# Editing a minibinder against an AraC-like DNA-binding protein

The target is an AraC-like DNA-binding protein from the Rhizobium/Agrobacterium group.

Target sequence: MLEIVFPAEDLRSVVHSYWVVEDLTGRYSGELIRTSPIPFAVLSVNMGRPNMLAEGGTVPDVSLLGLQTQARAWKSVPGTRFVMMMLTIKGFVRLFPNMGIGSADTLLDFSDVFGDPSARVLKSSIGEGQTSQQIASVLDGWIVRRMSKGSSSFESRQLAVAYDVIRAGGLVEAAAQHVGMGSRQLHRLFVRHIGVAPKQVADIERLHHSLSEVQRGGKSSLEGYSDQSHQIRQWRRRLNLTPGAYAETSDQQMERYFGQARNVPPLSYYL

Starting binder sequence: RRRRRRVVLRVSPSLMAFIMRGRVDSEDEVRELLDEAREFYRRVRDEDDAAAEFVSSVIARLRVALDAFRRR

Folding the sequences together gives this model.
């Protein structure tokens, strides 16, 4: 079961949505799932049996997935139940400032980073018998309380402005100018807070847009790419797929092609 | 202006499989999933821009799957 719940209106710059996922019977267990790099971080709270990491071991009860620059593989097991908070880049920086070093391409155990009491407060607030709407209200409150315990830093606000320029398709140099920084200073700001350079953020945004176009059945545009070879290199680097190969796997024969291409797991698209 | 309930998309098991794994087994299943997604869109299009954008993306993907089945 999947329920997607949207946050209170005033929190939409921080969190895009809450995804309540349940696979109690293990209908999808034993299948490897790949998730694409998206311009989001994910704070997850486990409410059932934890998912497995592709390399072995279990996902922590409270986990923070930093910005991913490449596709990541997961395994589901029977009895999984969890909620994902899809944090915007601005939300990630606002809630978890200075988490860049060590968070990019990494799944963090919340207890290891913020201590057991902080993890237990969040974990214990999500209980059995809550509806998805009640879970969303609890998580909204948690965000508000976390924000109230620390003011937004000037650097976090500068990053948010620079990110808006980059997301709109602006050059990294233009983003730096918008916030009164040199390009090197902006690079250090992004790496410190989100673990990726401004140019990498632009690449992830471009890839996300390109993936969305292919998924909508449009021609794969070269918007934001210099040529087709550049687009193919970014897709291969970050997804280990080409636009053509992905479009083929989205066809009605997808189940048969996935069975034949088991060495390249299916790519999930959450956003 | 009335205050609205929080937007919730309760996704069927089949639509969950499509969203998360791209799985759909027949044209009839695609049509059922399209009906579900279009109903979500009608409910949210004037209520929540983020929800409407997400559901519109799902509808577009389902239309591609439908066209692929119809080519056969």
């Amino acid at each position: 079961m999947l329920e997607i719940v949207f946050p209170a209106e005033d929190l939409r710059s921080v969190v895009h949505s809450y995804w309540v996922v349940e696979d109690l019977t293990g209908r999808y267990s034993g299948e490897l799932i790949r998730t694409s790099p998206i311009p989001f971080a994910v704070l997850s709270v486990n409410m059932g049996r934890p998912n497995m990491l592709a390399e072995g071991g279990t996902v922590p009860d409270v986990s923070l997935l930093g910005l991913q620059t490449q596709a990541r593989a997961w395994k589901s097991v029977p009895g999984t139940r969890f909620v994902m908070m899809m944090l915007t880049i601005k939300g990630f920086v606002r809630l978890f400032p200075n988490m860049g070093i060590g968070s990019a391409d990494t799944l963090l155990d919340f207890s290891d980073v913020f201590g057991d009491p902080s993890a237990r407060v969040l974990k214990s607030s999500i209980g059995e018998g809550q509806t998805s709407q009640q879970i969303a209200s609890v998580l909204d409150g948690w965000i508000v309380r976390r924000m109230s315990k620390g003011s937004s830093s000037f650097e976090s606000r500068q990053l948010a402005v620079a990110y808006d320029v980059i997301r709109a398709g602006g050059l990294v140099e233009a983003a730096a100018q918008h916030v009164g920084m040199g390009s090197r200073q902006l690079h250090r700001l992004f790496v410190r807070h989100i673990g990726v350079a401004p140019k990498q953020v632009a690449d992830i945004e471009r890839l996300h847009h390109s993936l969305s176009e292919v998924q909508r059945g449009g021609k794969s545009s070269l918007e934001g790419y210099s040529d087709q070879s550049h687009q193919i290199r970014q897709w291969r680097r970050r997804l280990n797929l080409t636009p053509g190969a992905y479009a083929e796997t989205s066809d009605q024969q997808m189940e048969r092609y996935f069975g034949q291409a088991r060495n390249v797991p299916p790519l999930s698209y959450y956003l | 202006r009335r205050r609205r309930r929080r937007v919730v998309l309760r996704v069927s098991p089949s639509l969950m499989a499509f969203i998360m794994r791209g799985r759909v087994d027949s044209e009839d299943e695609v049509r059922e999933l399209l009906d579900e997604a279009r109903e979500f869109y009608r409910r949210v299009r004037d209520e929540d821009d983020a929800a409407a954008e997400f559901v519109s993306s799902v509808i577009a993907r389902l239309r591609v799957a439908l066209d692929a089945f119809r080519r056969r």

All structures and effects on binding described here are computed predictions, not laboratory measurements.

## The strand and its neighboring helices

What does L9→V/F54→Y do to the starting design, our first reference? In the binder's strand, L9 pairs its backbone with target I4 and touches target F6. F54, in the third helix, rests against target I4 and W19.

Result: Predicted binding is essentially unchanged, and the reference stays. V9 keeps the backbone pairing but no longer reaches target F6, while Y54 meets the same partners as phenylalanine. Preserving the strand pairing and the aromatic ring may be enough, though the edits could also offset each other.

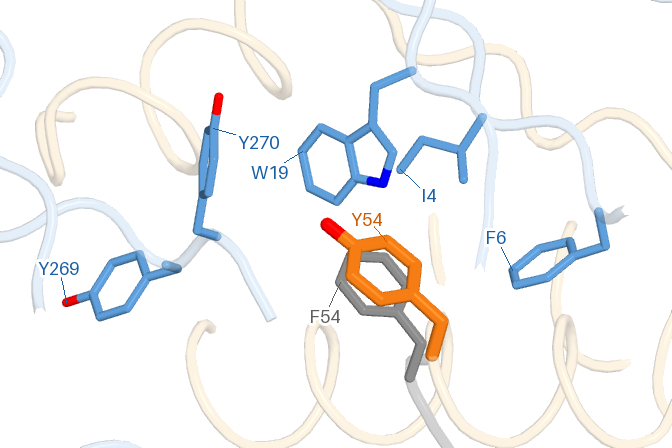
F54→Y near target I4, F6 and W19, with the old side chain gray, the new one orange and target residues blue. Each close-up shows one of several predicted models, with close polar atoms joined by dashes; a bond that most other predictions lack is treated as absent in the text.

How does P13→R fare? P13 lies at the start of the binder's first helix, where its backbone hydrogen-bonds to target Y28.

Result: The design is predicted to bind far more weakly and is set aside. It cannot be placed reliably on the target, so contacts offer no explanation. Proline's rigidity may help set the turn from strand into helix.

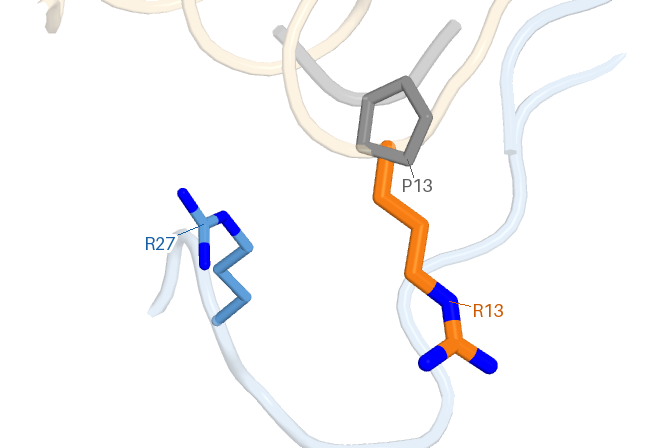
P13→R beside target R27.

What follows from R21→M? R21, in the binder's first helix, lies against target Y28, E31 and I33, with a hydrogen bond to the Y28 backbone and a salt bridge to E31.

Result: A large predicted gain makes this the new reference. M21 gives up the polar bonds but still packs against target Y28 and I33. The binder shifts, and its P13 and M16 lose contact with Y28 in this model. A flexible, nonpolar side chain probably suits this aromatic and aliphatic patch better than a charge, which is costly to shield from water.

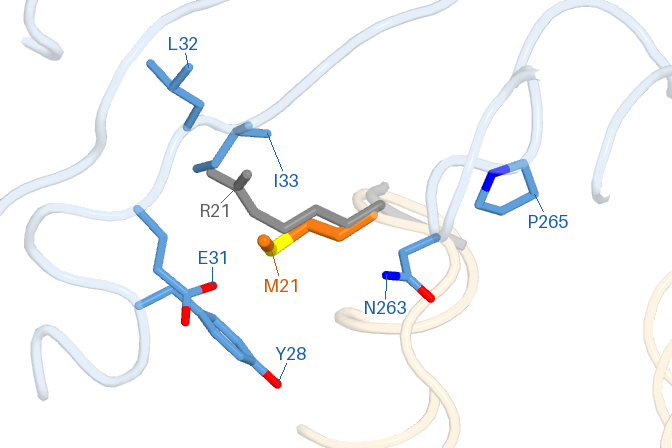
R21→M near target Y28, E31 and I33, with the old binder overlaid on the new pose.

## The loops and the second and third helices

What happens with D48→I? D48, in the loop before the binder's third helix, forms a salt bridge with target R12.

Result: Predicted binding is much weaker, and D48 stays. No dependable bound arrangement emerges. Isoleucine cannot pair with arginine's charge, so the missing salt bridge is a plausible cause, as is an altered loop shape.

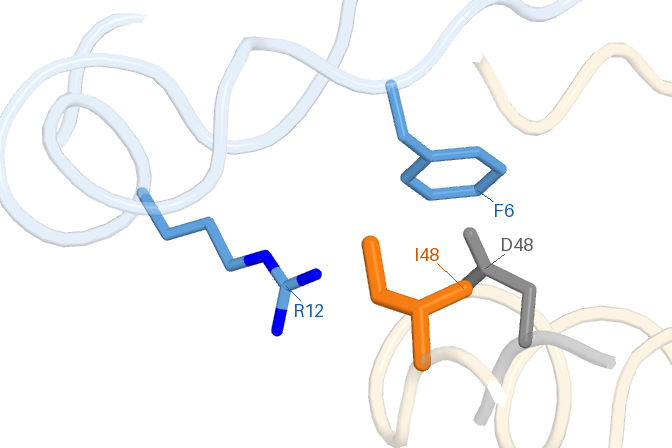
D48→I beside target F6 and R12.

How does the binder respond to R23→Y? Its R23, in the loop after the first helix, makes a salt bridge with target E31.

Result: The edit is expected to reduce affinity and is not kept. The binder repositions, with Y23 hydrogen-bonding to target E31 and also touching Q260 and A261. The added surface apparently does not make up for the charge pair.

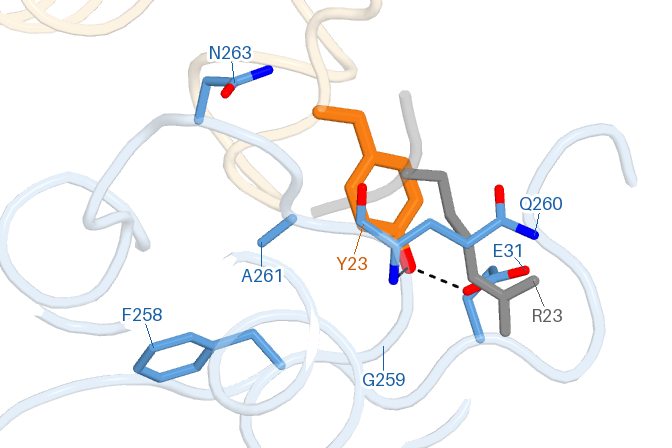
R23→Y with target E31, Q260 and A261.

What about R6→Y? R6, in the loop before the binder's strand, touches target V5 and A136, hydrogen-bonds to S137 and the F6 backbone, and pairs with the charge of D140.

Result: This design is predicted to bind more tightly and becomes the reference. In a shifted pose, Y6 lies across target V5, P7, Q133, A136, S137 and D140, hydrogen-bonding to D140. The ring likely covers this surface better while its hydroxyl preserves a polar link.

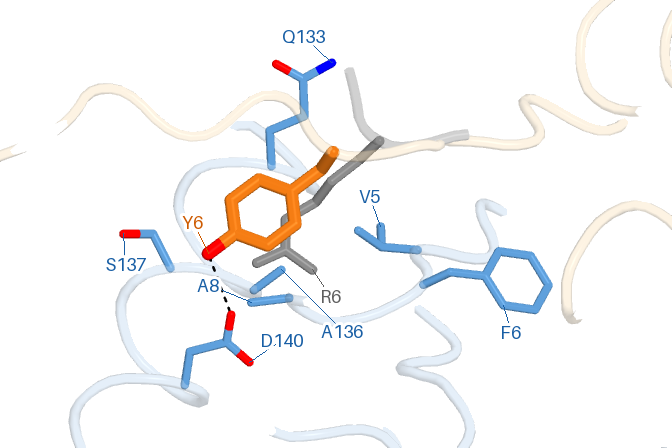
R6→Y among target V5, Q133, A136, S137 and D140.

What comes of A37→S/S56→D? Neither A37 in the binder's second helix nor S56 in its third touches the target consistently.

Result: Predicted binding is improved, and both edits enter the reference. D56 forms a salt bridge with target R216, while S37 still has no lasting contact. The charge pair is the likelier cause, but neither edit is tested alone.

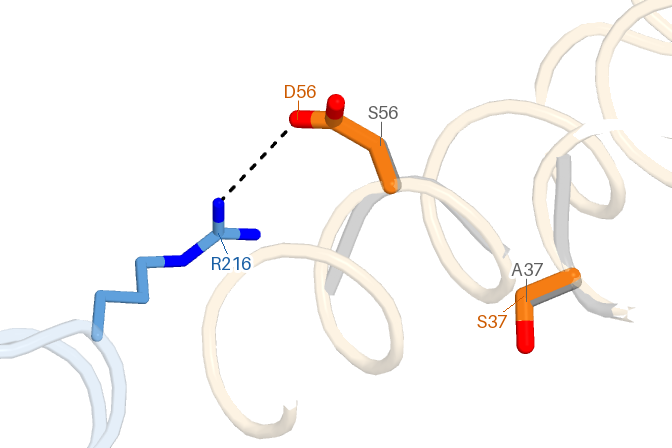
A37→S/S56→D, shown with target R216.

## The N-terminal region and the C-terminal end

How does V7→N/M21→R compare with the reference? Binder V7, just before the strand, touches target F6 and pairs with its backbone. Binder M21 now contacts target Y28, E31 and I33.

Result: The pair brings a large predicted loss and is dropped. N7 keeps only the backbone bond, and R21 regains its polar bonds but leaves target I33. As the binder shifts, its L9 loses target F6, and its M20 loses target W19 and S268. This fits the earlier preference for methionine at position 21, though reduced packing around F6 may contribute.

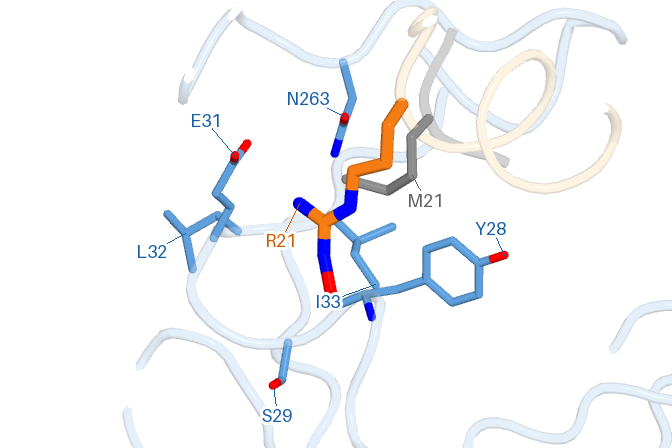
M21→R near target Y28, E31 and I33.

What does F69→Y do? F69, late in the binder's third helix, sits against target M254 and Y257.

Result: Predicted affinity is about level, so F69 remains. Y69 meets target F258 instead, as does binder V24. Binder R61 gains a hydrogen bond to target Q215, while binder M20 loses target W19. These exchanges may roughly cancel.

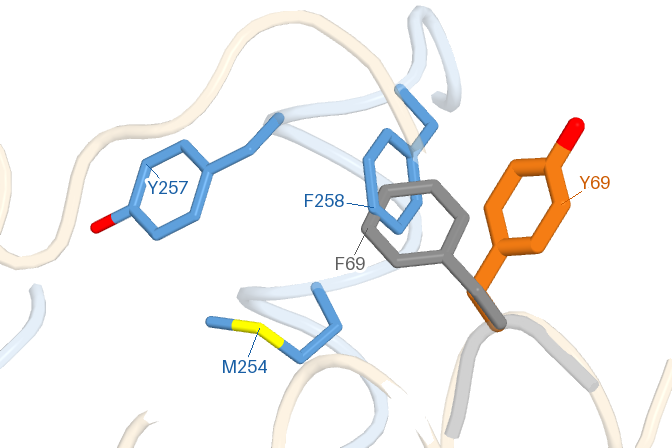
F69→Y with target M254, Y257 and F258.

What is the effect of V11→L? Just past the binder's strand, V11 touches target L2 and hydrogen-bonds to it, backbone to backbone.

Result: No clear change in binding is predicted, and the reference stands. L11 keeps both interactions, although binder I19 loses touch with target L2. The backbone bond probably matters more than the exact side-chain shape.

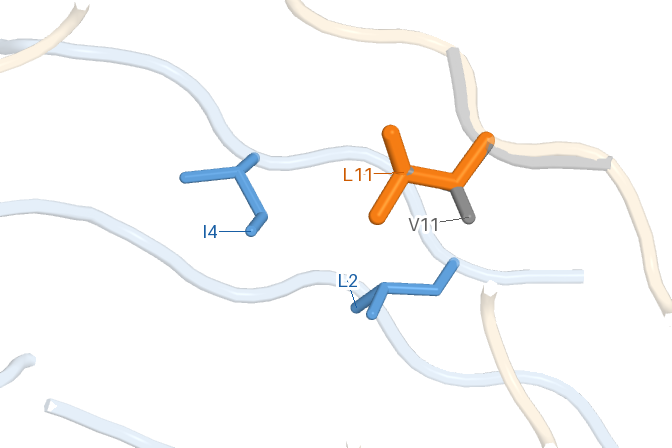
V11→L beside target L2 and I4.

And V11→F, which puts a ring in place of the same valine against target L2?

Result: Predicted binding is again about the same, and valine stays. F11 retains the contacts with target L2 and also reaches I4. The position seems to accept hydrophobic residues of several sizes without rewarding bulk.

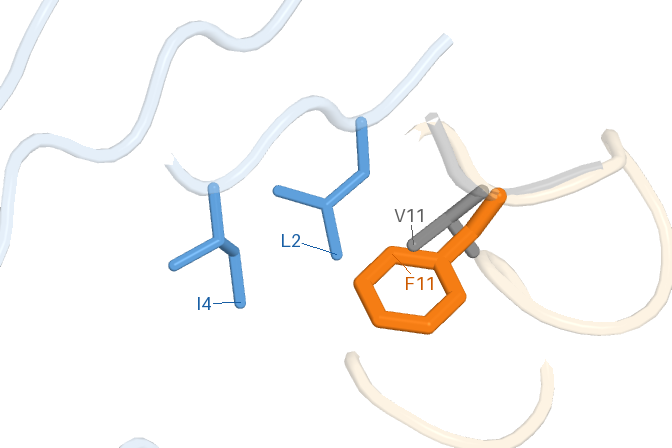
V11→F beside target L2 and I4.

How does R72→Q turn out? R72, the binder's C-terminal residue, hydrogen-bonds to the backbone of target D251 and touches M254 and E255.

Result: Expected affinity hardly moves, and the edit is not adopted. Q72 contacts only target E255. Elsewhere, binder D56 loses its salt bridge, while binder F18 and F54 pick up target Y269 and F6, respectively. The terminal arginine appears dispensable.

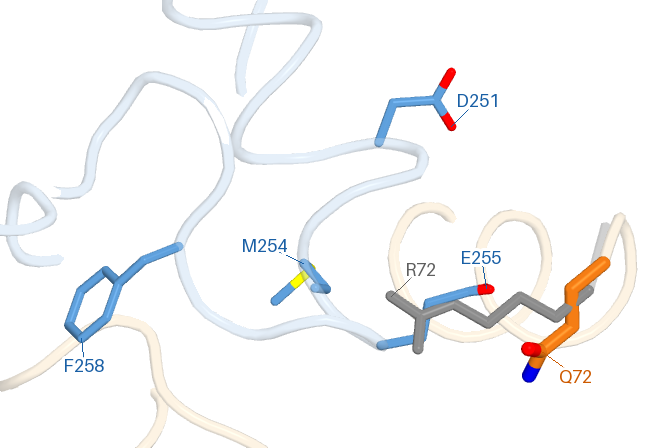
R72→Q near target D251, M254 and E255.

## Around target F6, Y28 and M254

What happens with Y6→R/M16→F? Binder Y6 covers the target patch around V5 and D140, and M16, in the first helix, touches target M1, L2 and Y28.

Result: Predicted binding is sharply reduced, and neither edit is kept. R6 recovers its original contacts, while F16 meets target L2, V21 and Y28 but not M1. Giving up tyrosine probably costs something, given the earlier comparison at position 6. The share due to F16 is unknown.

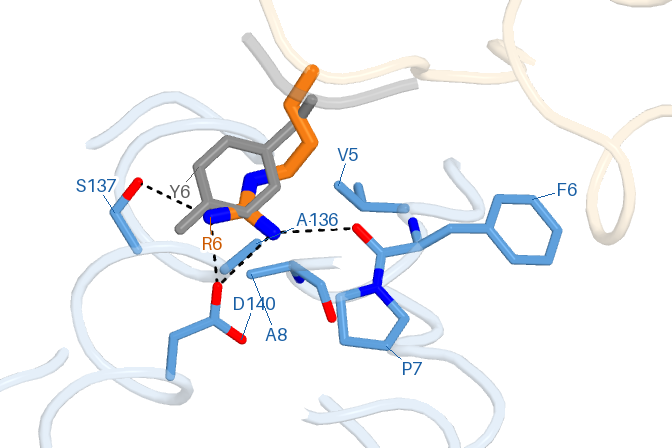
Y6→R among target V5, F6, A136, S137 and D140.

How does D48→F/A65→D fare? Binder D48 pairs with target R12, and A65, in the third helix, rests on target M254.

Result: The design is predicted to bind much more weakly, leaving the reference in place. F48 lies against target F6 and R12 without a salt bridge, D65 has no stable contact, and binder A50 loses F6. Both designs with a nonpolar residue at position 48 suggest that aspartate matters, though a charge beside target M254 may also hurt.

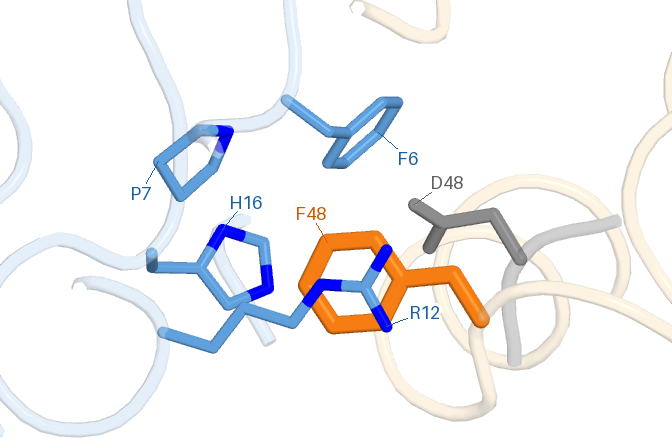
D48→F with target F6, P7, R12 and H16.

What does V24→M/A51→F bring? Binder loop residue V24 touches target M254 and makes a backbone hydrogen bond to Y257. A51, in the binder's third helix, sits against target F6.

Result: These edits are expected to reduce affinity greatly and are discarded. M24 adds packing on target Y257, and F51 spans target I4, F6 and H16. However, binder L9 and A50 lose F6, and binder M20 loses target W19. The large ring may crowd a closely fitted patch, but its effect cannot be separated from that of M24.

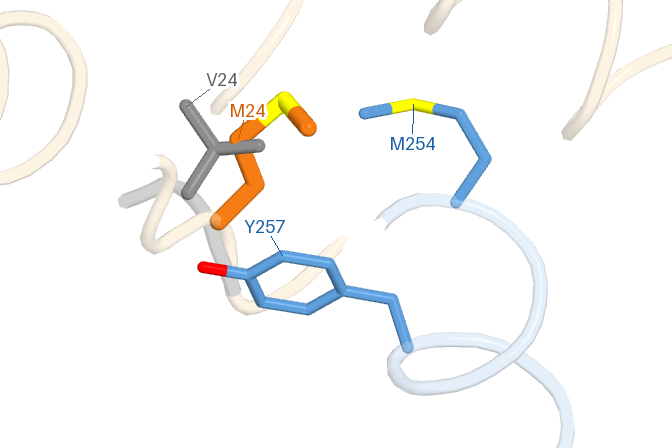
V24→M beside target M254 and Y257.

## The whole interface

The best design carries R6→Y/R21→M/A37→S/S56→D and is predicted to bind far more tightly than the starting binder.

Final sequence: RRRRRYVVLRVSPSLMAFIMMGRVDSEDEVRELLDESREFYRRVRDEDDAAAEFVDSVIARLRVALDAFRRR

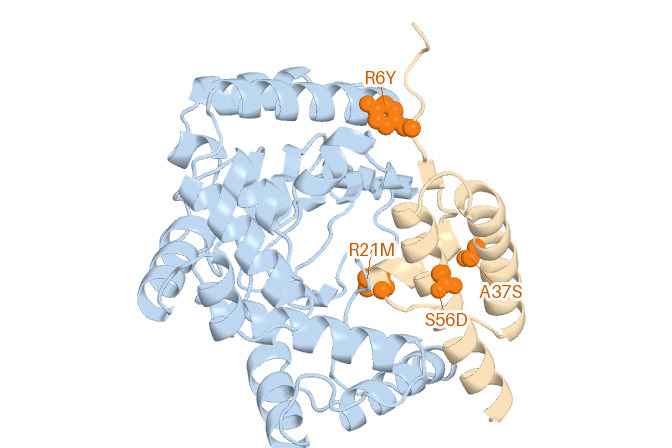
The final complex, with the target pale blue, the binder pale orange and side chains that differ from the start as orange spheres.

The predictions favor a binder whose backbone at positions 7, 9 and 11 pairs with target F6, I4 and L2, with small residues at 50 and 51 and an aromatic ring at 54 packed alongside. The clearest preferences are methionine at 21, against target Y28 and I33, and tyrosine at 6, reaching target D140. Charge is favored at particular sites: binder D48 with target R12, binder R23 with target E31 and, less certainly, binder D56 with target R216. Binder positions 11, 69 and 72 tolerate the alternatives tried.

The predictions argue against replacing binder P13, putting arginine at 21, or making 48 hydrophobic. A polar residue at 7, a bulky ring at 16 or 51, methionine at 24 and an acid at 65 also call for caution, although each appears only alongside another edit.